# Tuning a nanobody against an antibiotic biosynthesis monooxygenase

The target was an antibiotic biosynthesis monooxygenase from Actinomycetota. The site was a helical face with exposed hydrophobic side chains, bordered by a loop.

Target sequence: MIVVTEHRAGDDFLAPATQLLEVLAAAEGFISGQVGRSPDEPDIWIVSTRWRDVGSMRRGFGSFDAKVAAAPVMLSASDRVSAYEVLVQATPGELVDRSSDRA

Starting nanobody: EVQLVESGGGVVQPGGSLRLSCAASGSVGNIDVSAWYRQAPGKQRELVALITDDGRTHSADSVKGRFTISRVNAKDTVYLQMNSLRPEDTALYYCYMNIAVGVSLENYWGQGTLVTVSS

This is the structural model for those sequences.
């Protein structure tokens, strides 16, 4: 599972977004996460996380600590759909088709 | 479509009390988080309090012990009891709900209700 949220915010977005990733990274089934900023529009950010499956994603975001850490981040979140299945994944020299992760 | 409707704002003297309410309308999915945020003049919008689907709560340090978030059994109405109000609590107060729609969580905001604390 991939979760991506888009945000319009100033440079003070990085600290709360980093804190949220720290809490999520401790969750079982967390794979990776990133906070990114558009170089062309530097008030536009993304928070991206990758999870083993739907169940691990829901449990990770569903923890009380994650919900508290998410509060200052979600202030600036857009209305876009945020959760995605990973259908294809590539790494250097490897391309892997994945089944639905709705566990 | 889900709409959030706030009420209970107004003008109150320091030390007074107000109760804000927020009702969700429409076909509401599973409400994951309900919260109150506020924005004072010249400041950024900030979390005041949140309540999770299992009833656990968190409040900002600035309001801890004075404000209490709660909800009714139907889980579509959320309250903020504000006691011992101070001039610095003057702000536009926004209801927020994060609602599960399928796999995704969607964010809903109310229009805001004004609270003014002045003599």
């Amino acid at each position: 599972m991939i979760v991506v949220t888009e945000h319009r915010a100033g440079d003070d977005f990085l600290a709360p977004a980093t804190q949220l990733l720290e809490v999520l990274a401790a969750a079982e089934g967390f794979i990776s996460g990133q906070v990114g900023r558009s170089p062309d529009e530097p008030d536009i950010w993304i928070v991206s996380t990758r999870w083993r499956d739907v169940g691990s994603m829901r449990r990770g975001f569903g923890s009380f600590d994650a919900k508290v850490a998410a509060a200052p981040v979600m202030l600036s979140a857009s209305d876009r759909v945020s959760a995605y299945e990973v259908l294809v994944q590539a790494t250097p020299g490897e391309l892997v088709d994945r089944s639905s992760d709705r566990a | 479509e889900v709409q959030l409707v706030e009420s209970g704002g107004g003008v109150v003297q320091p030390g007074g009390s107000l109760r804000l309410s927020c009702a969700a309308s429409g076909s509401v999915g599973n409400i994951d988080v309900s919260a109150w945020y506020r924005q004072a003049p010249g400041k950024q919008r900030e979390l005041v309090a949140l309540i999770t689907d299992d009833g656990r709560t968190h409040s900002a340090d600035s309001v801890k012990g004075r404000f209490t978030i709660s909800r009714v059994n139907a889980k579509d109405t959320v309250y903020l009891q504000m006691n011992s109000l101070r001039p610095e609590d003057t702000a536009l107060y926004y209801c927020y709900m994060n609602i599960a729609v399928g796999v995704s969580l969607e964010n809903y905001w109310g229009q805001g209700t004004l609270v003014t604390v002045s003599s």

Every structure and outcome here came from a prediction of the complex, with nothing measured at the bench. Numbering runs sequentially along each chain rather than following an antibody scheme.

At the start, the nanobody's CDR1 and CDR2 gathered around target F64, K67 and V68, its framework covered target A71 and L75, and its CDR3 backbone hydrogen-bonded to target R58. Each design was built on and compared with the template, the best sequence up to that point.

## Design 1: R56Y+S104E

In CDR2, R56 rested against target F64, while S104 in CDR3 grazed target V81, S82 and A83. Replacing both was predicted to weaken binding severely. No reliable pose emerged, so this design alone could not show which substitution did the damage.

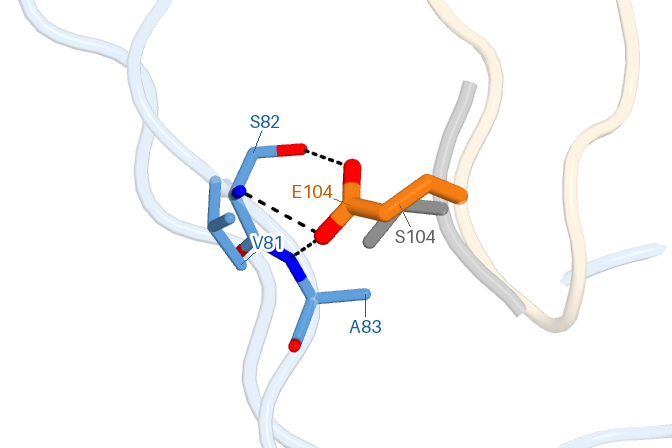
S104E beside target V81, S82 and A83, with the old side chain gray, the new one orange and target residues blue. In every panel, a dashed line is a polar contact in that particular model; the description keeps to bonds found in a majority of the models.

## Design 2: V33Y+L50Y+T52S

Binder V33 lay against target K67, binder L50 against target V68, and binder T52 against target F64 and K67. Predicted binding fell steeply, and the nanobody could not be placed with confidence. Two tyrosines may have overcrowded the helix, though no substitution was tested separately.

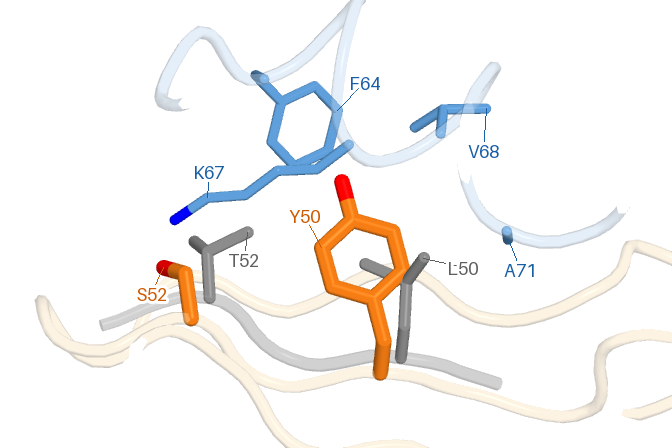
L50Y and T52S with target F64, K67, V68 and A71.

## Design 3: R56Q

Glutamine replaced the CDR2 arginine that leaned on target F64. Binding was predicted to stay about the same, and the template was kept. Q56 still reached that ring, suggesting that the positive charge was dispensable. Elsewhere, binder N107 picked up a hydrogen bond to the backbone of target S78.

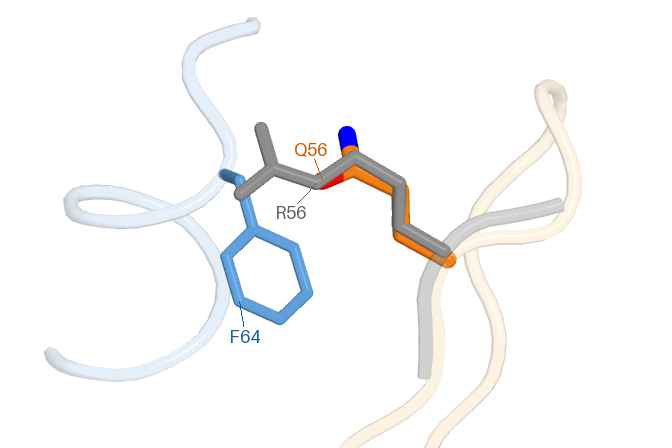
R56Q next to target F64.

## Design 4: R56T

The same arginine on target F64 became threonine. This was predicted to weaken binding, and the pose became uncertain. A short, β-branched side chain probably lacked the reach that arginine and glutamine shared.

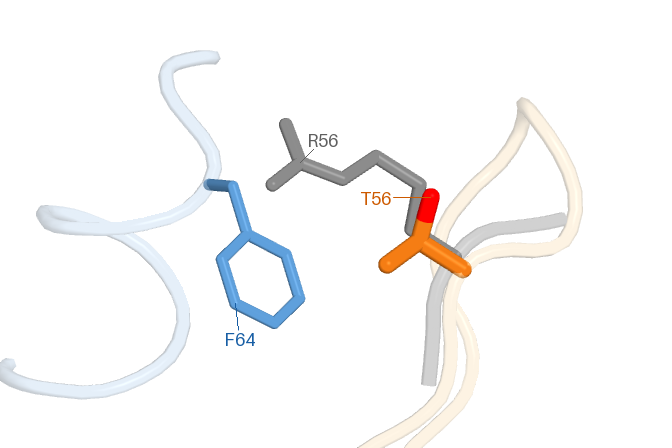
R56T shown with target F64.

## Design 5: V101R+S104E

Within CDR3, V101 had no persistent target contact, and S104 only brushed target V81, S82 and A83. The pair was predicted to strengthen binding and became the template.

E104 settled against all three residues, hydrogen-bonding to the backbone of target S82 and A83 and to the S82 side chain, whereas R101 found no steady partner. The contacts pointed to glutamate's longer reach, although the substitutions were not separated. The result also made R56Y the likelier problem in design 1.

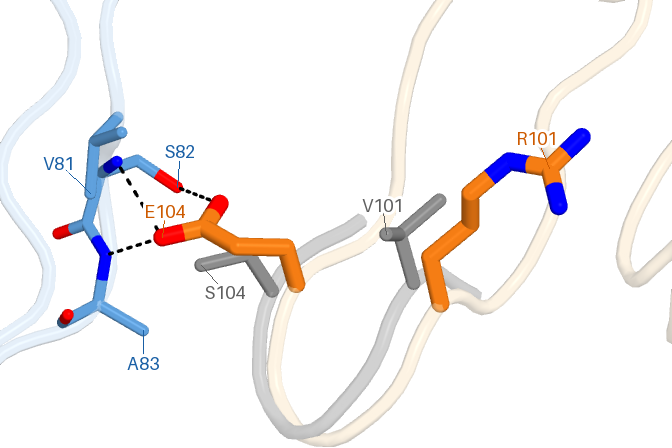
S104E and V101R with target V81, S82 and A83.

## Design 6: R56F

Binder R56, still lying on target F64, was exchanged for phenylalanine. A large loss of binding was predicted, with no dependable pose. Stacking two rings might have seemed attractive, but this position apparently suited a flexible, polar-tipped chain better than a rigid aromatic one.

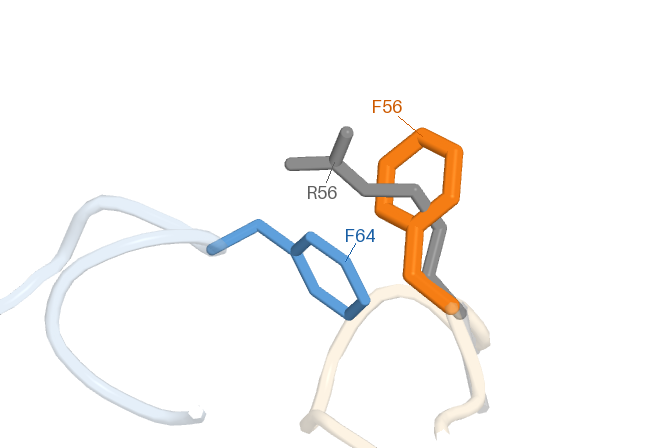
R56F alongside target F64.

## Design 7: L105W

L105 in CDR3 had no lasting contact with the target. Tryptophan there was predicted to strengthen binding, and it was carried forward.

W105 nestled against target M57, V81 and A83 and formed a backbone-to-backbone hydrogen bond with V81. Its neighbours engaged too: binder V103 paired backbones with target A83, binder E106 formed a salt bridge with target R80, and binder N107 bonded to the backbone of target S78. Binder E104 gave up its packing against target V81 and its bonds to target S82. The broad indole probably anchored CDR3 on hydrophobic surface that leucine had missed, aligning it with the target loop.

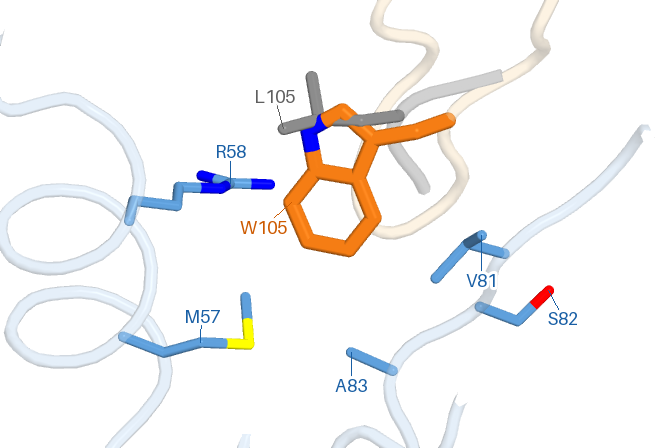
L105W among target M57, R58, V81, S82 and A83.

## Design 8: R56Q

On the new template, glutamine again replaced the arginine touching target F64. Predicted binding hardly moved, and the substitution was not retained. Q56 preserved the contact, presumably through its methylene groups.

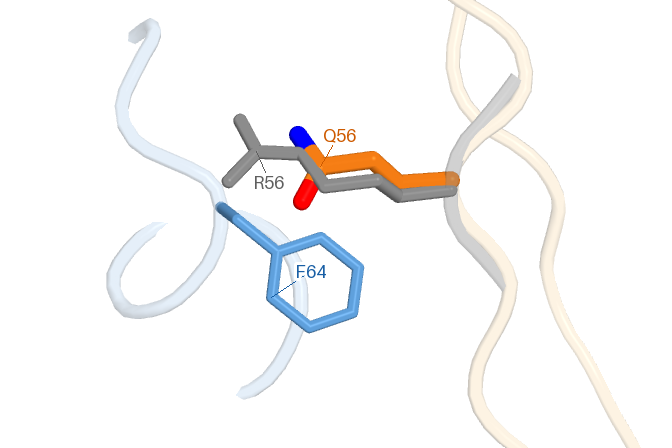
R56Q beside target F64.

## Design 9: L50N+E104K+W105Y

In the template, binder L50 covered target V68, binder E104 now formed a salt bridge with target R80, and binder W105 sat against target M57, V81 and A83. Changing all three was predicted to weaken binding greatly, leaving no trustworthy pose. Each was a plausible cause: asparagine put a polar group against valine, lysine brought positive charge toward arginine, and tyrosine offered less ring surface.

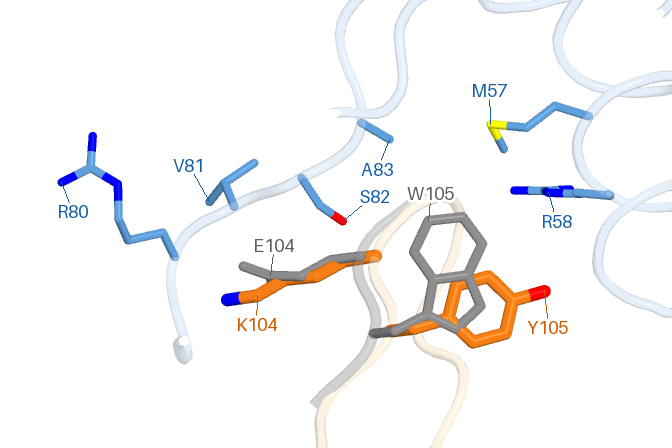
W105Y and E104K with target M57, R58 and R80 through A83.

## Design 10: D53W+H58I+W105F

Binder D53 paired its charge with target K67, binder H58 touched target V68, and binder W105 held target M57, V81 and A83. The combination was predicted to bind far more weakly.

The nanobody shifted. W53 had no stable partner, I58 moved to target F64, and F105 landed on target F61 and G62. New contacts, including a hydrogen bond from binder N98 to target K67, appeared as binder Y37 lost target A71 and L75 and binder L47 lost target A71. Removing the salt bridge and the indole together may have let the interface slide.

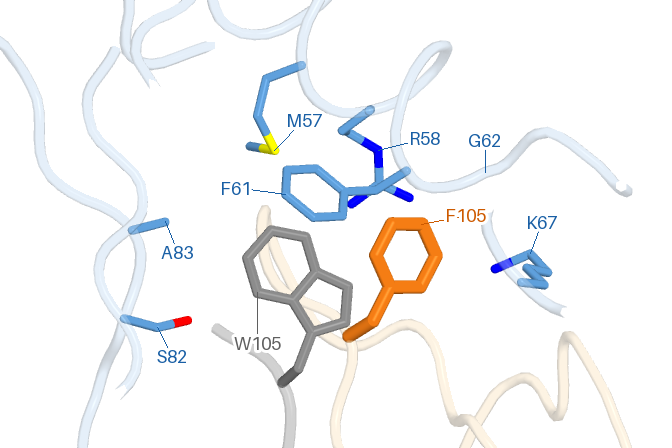
W105F with target residues including M57, F61, G62 and A83.

## Design 11: L50R+R56S+G102P

Binder L50 and R56 rested on target V68 and F64 respectively, and binder G102 skimmed target R58. Predicted binding dropped sharply, and no convincing complex formed. A charge on a hydrophobic patch, a shortened residue 56 or a proline-constrained CDR3 could each have contributed.

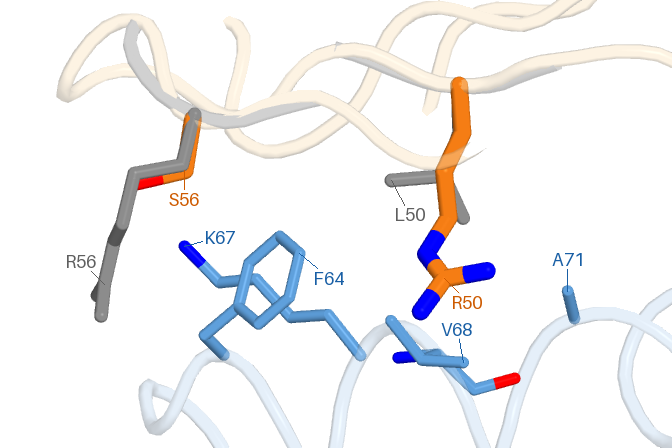
L50R and R56S laid onto the template's pose, with target F64, K67, V68 and A71.

## Design 12: T57K+E104G+E106D

Binder T57 made only glancing contact with target F64, while binder E104 and E106 both formed salt bridges with target R80. Together, the substitutions were predicted to strengthen binding, and all three entered the template.

K57 stayed peripheral, D106 kept its salt bridge, and G104 merely grazed target R58 and V81. Binder R101 now lay along target R80, despite their like charges, and hydrogen-bonded to the backbone of target V81. Lost were the salt bridge from binder D32 to target K67, the backbone bond from binder V103 to target A83, and the contact of binder W105 with target M57. Glycine's flexibility and the shorter acid may have let CDR3 resettle, but this mixed exchange did not clearly explain the gain.

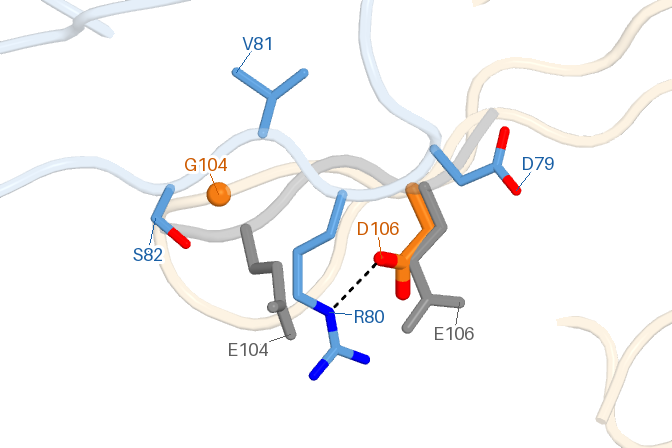
E104G and E106D with target D79, R80, V81 and S82.

## Design 13: A100N

A100 in CDR3 just reached target R58. Asparagine left predicted binding essentially unchanged and was not kept. N100 had no steady contact, although binder D32 and V103 recovered their lost interactions and binder R101 bonded to target S82. Extra polar contacts evidently did not guarantee a better prediction.

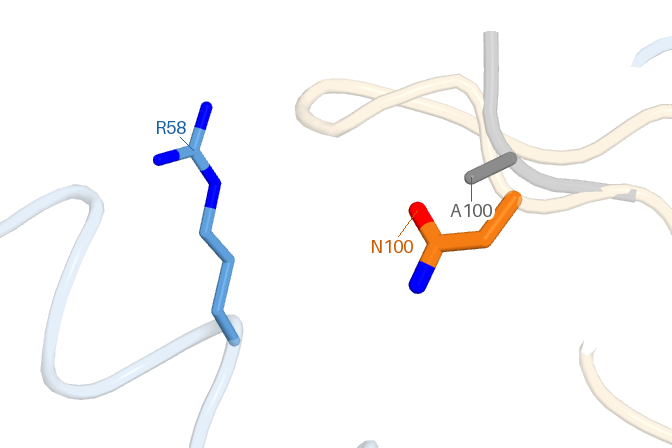
A100N near target R58.

## Design 14: R56Q

With CDR3 rearranged, the arginine against target F64 was once more changed to glutamine. No appreciable change in binding was predicted, so R56 stayed. Q56 held the same contact, again suggesting that shape mattered more than charge.

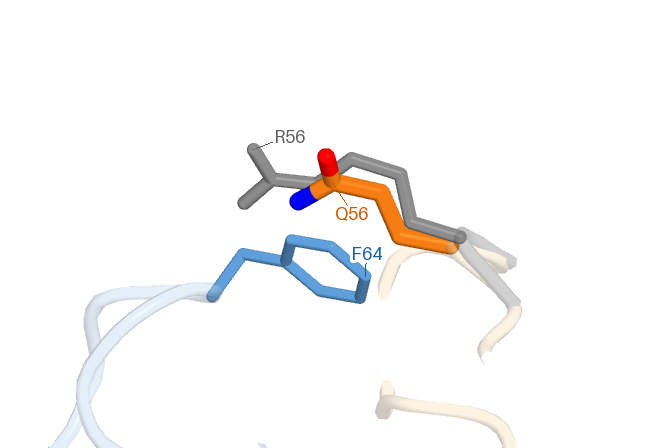
R56Q and target F64.

## Design 15: D32L+R56Y

D32 in CDR1 hydrogen-bonded through its backbone to target K67, and binder R56 lay against target F64. The pair was predicted to weaken binding drastically, and the pose was unresolved. Tyrosine was the stronger suspect, since every design with an aromatic residue at 56 had fared badly, but leucine could not be cleared.

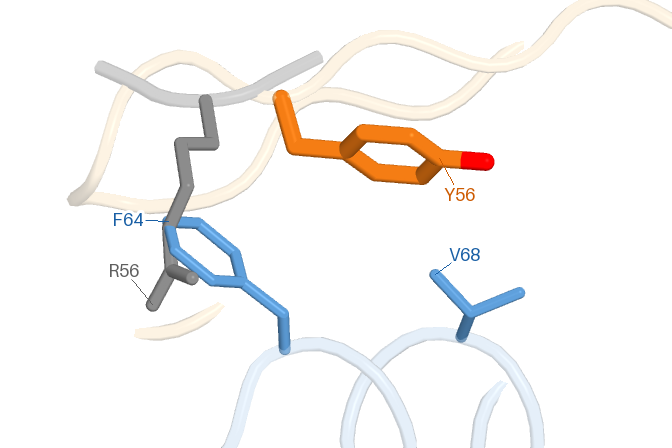
R56Y with target F64 and V68.

## Design 16: R101Y

Binder R101 ran alongside target R80 and bonded to the backbone of target V81. With tyrosine, predicted binding was comparable, and the template stood. Y101 kept the packing but lost the hydrogen bond, a cost perhaps offset by relief of charge repulsion.

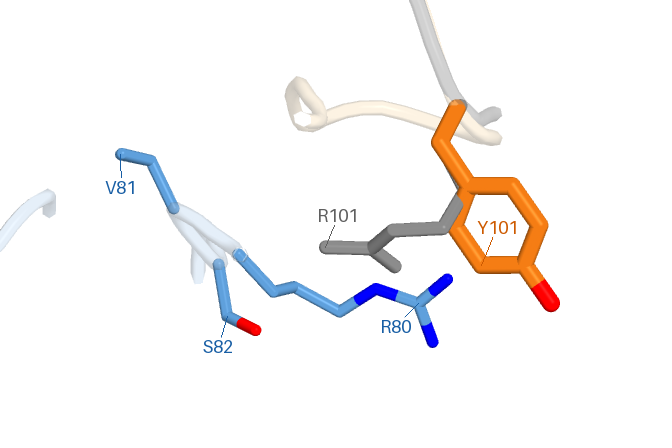
R101Y beside target R80, V81 and S82.

## Design 17: D32A

Alanine replaced the CDR1 aspartate whose backbone bonded to target K67. Binding was predicted to hold steady, and the substitution was not adopted. The bond survived, as expected for a main-chain interaction, and binder W105 gained a contact with target V3.

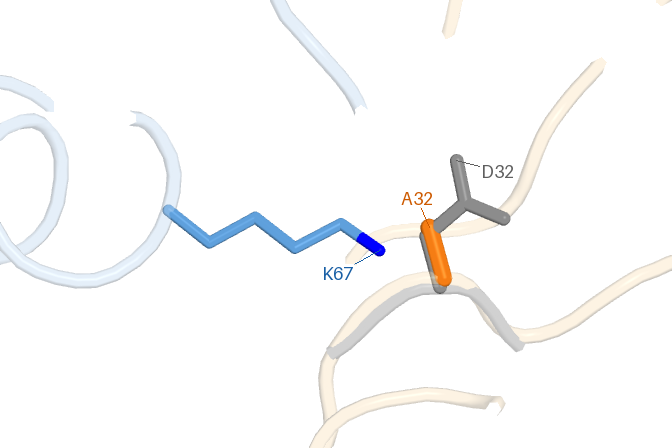
D32A next to target K67.

## The resulting nanobody: T57K+V101R+S104G+L105W+E106D

Design 12 was the best overall. It had a confidently modelled interface and was predicted to bind far more strongly than the starting nanobody.

Final sequence: EVQLVESGGGVVQPGGSLRLSCAASGSVGNIDVSAWYRQAPGKQRELVALITDDGRKHSADSVKGRFTISRVNAKDTVYLQMNSLRPEDTALYYCYMNIARGVGWDNYWGQGTLVTVSS

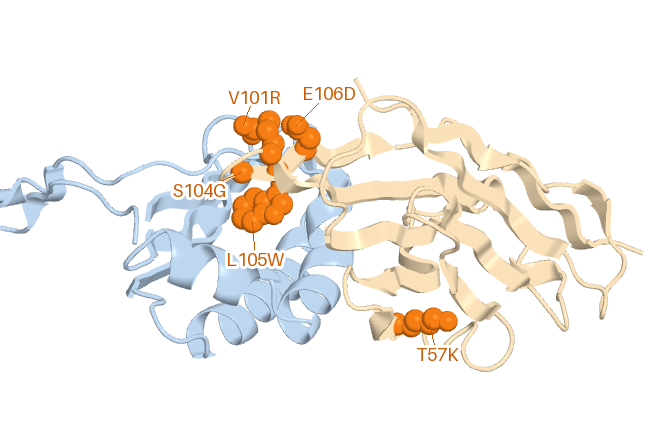
The whole final complex, with the target pale blue, the binder pale orange and side chains that differ from the start as orange spheres.

## What this target wants from a binder

On the helical face, the predictions favored preserving the original contacts: hydrophobic L50 on target V68, compact V33 and T52 against target K67, acidic D53 paired with that lysine, and H58 over target F64 and V68. Support for these came only from combined substitutions. Framework Y37, R45, L47 and W109 covered target A71 and L75 and were never varied. Binder position 56 did best with a long, flexible, polar side chain, either arginine or glutamine.

Along the target loop, the predictions favored tryptophan at binder 105, an acid at 106 facing target R80, and CDR3 hydrogen bonds to the backbone of target S78, D79 and V81. Binder 101 accepted arginine or tyrosine, and both glutamate and glycine at 104 appeared in improved designs.

The predictions argued against aromatic or short side chains at binder 56, and against combinations that replaced L50, D53 or W105.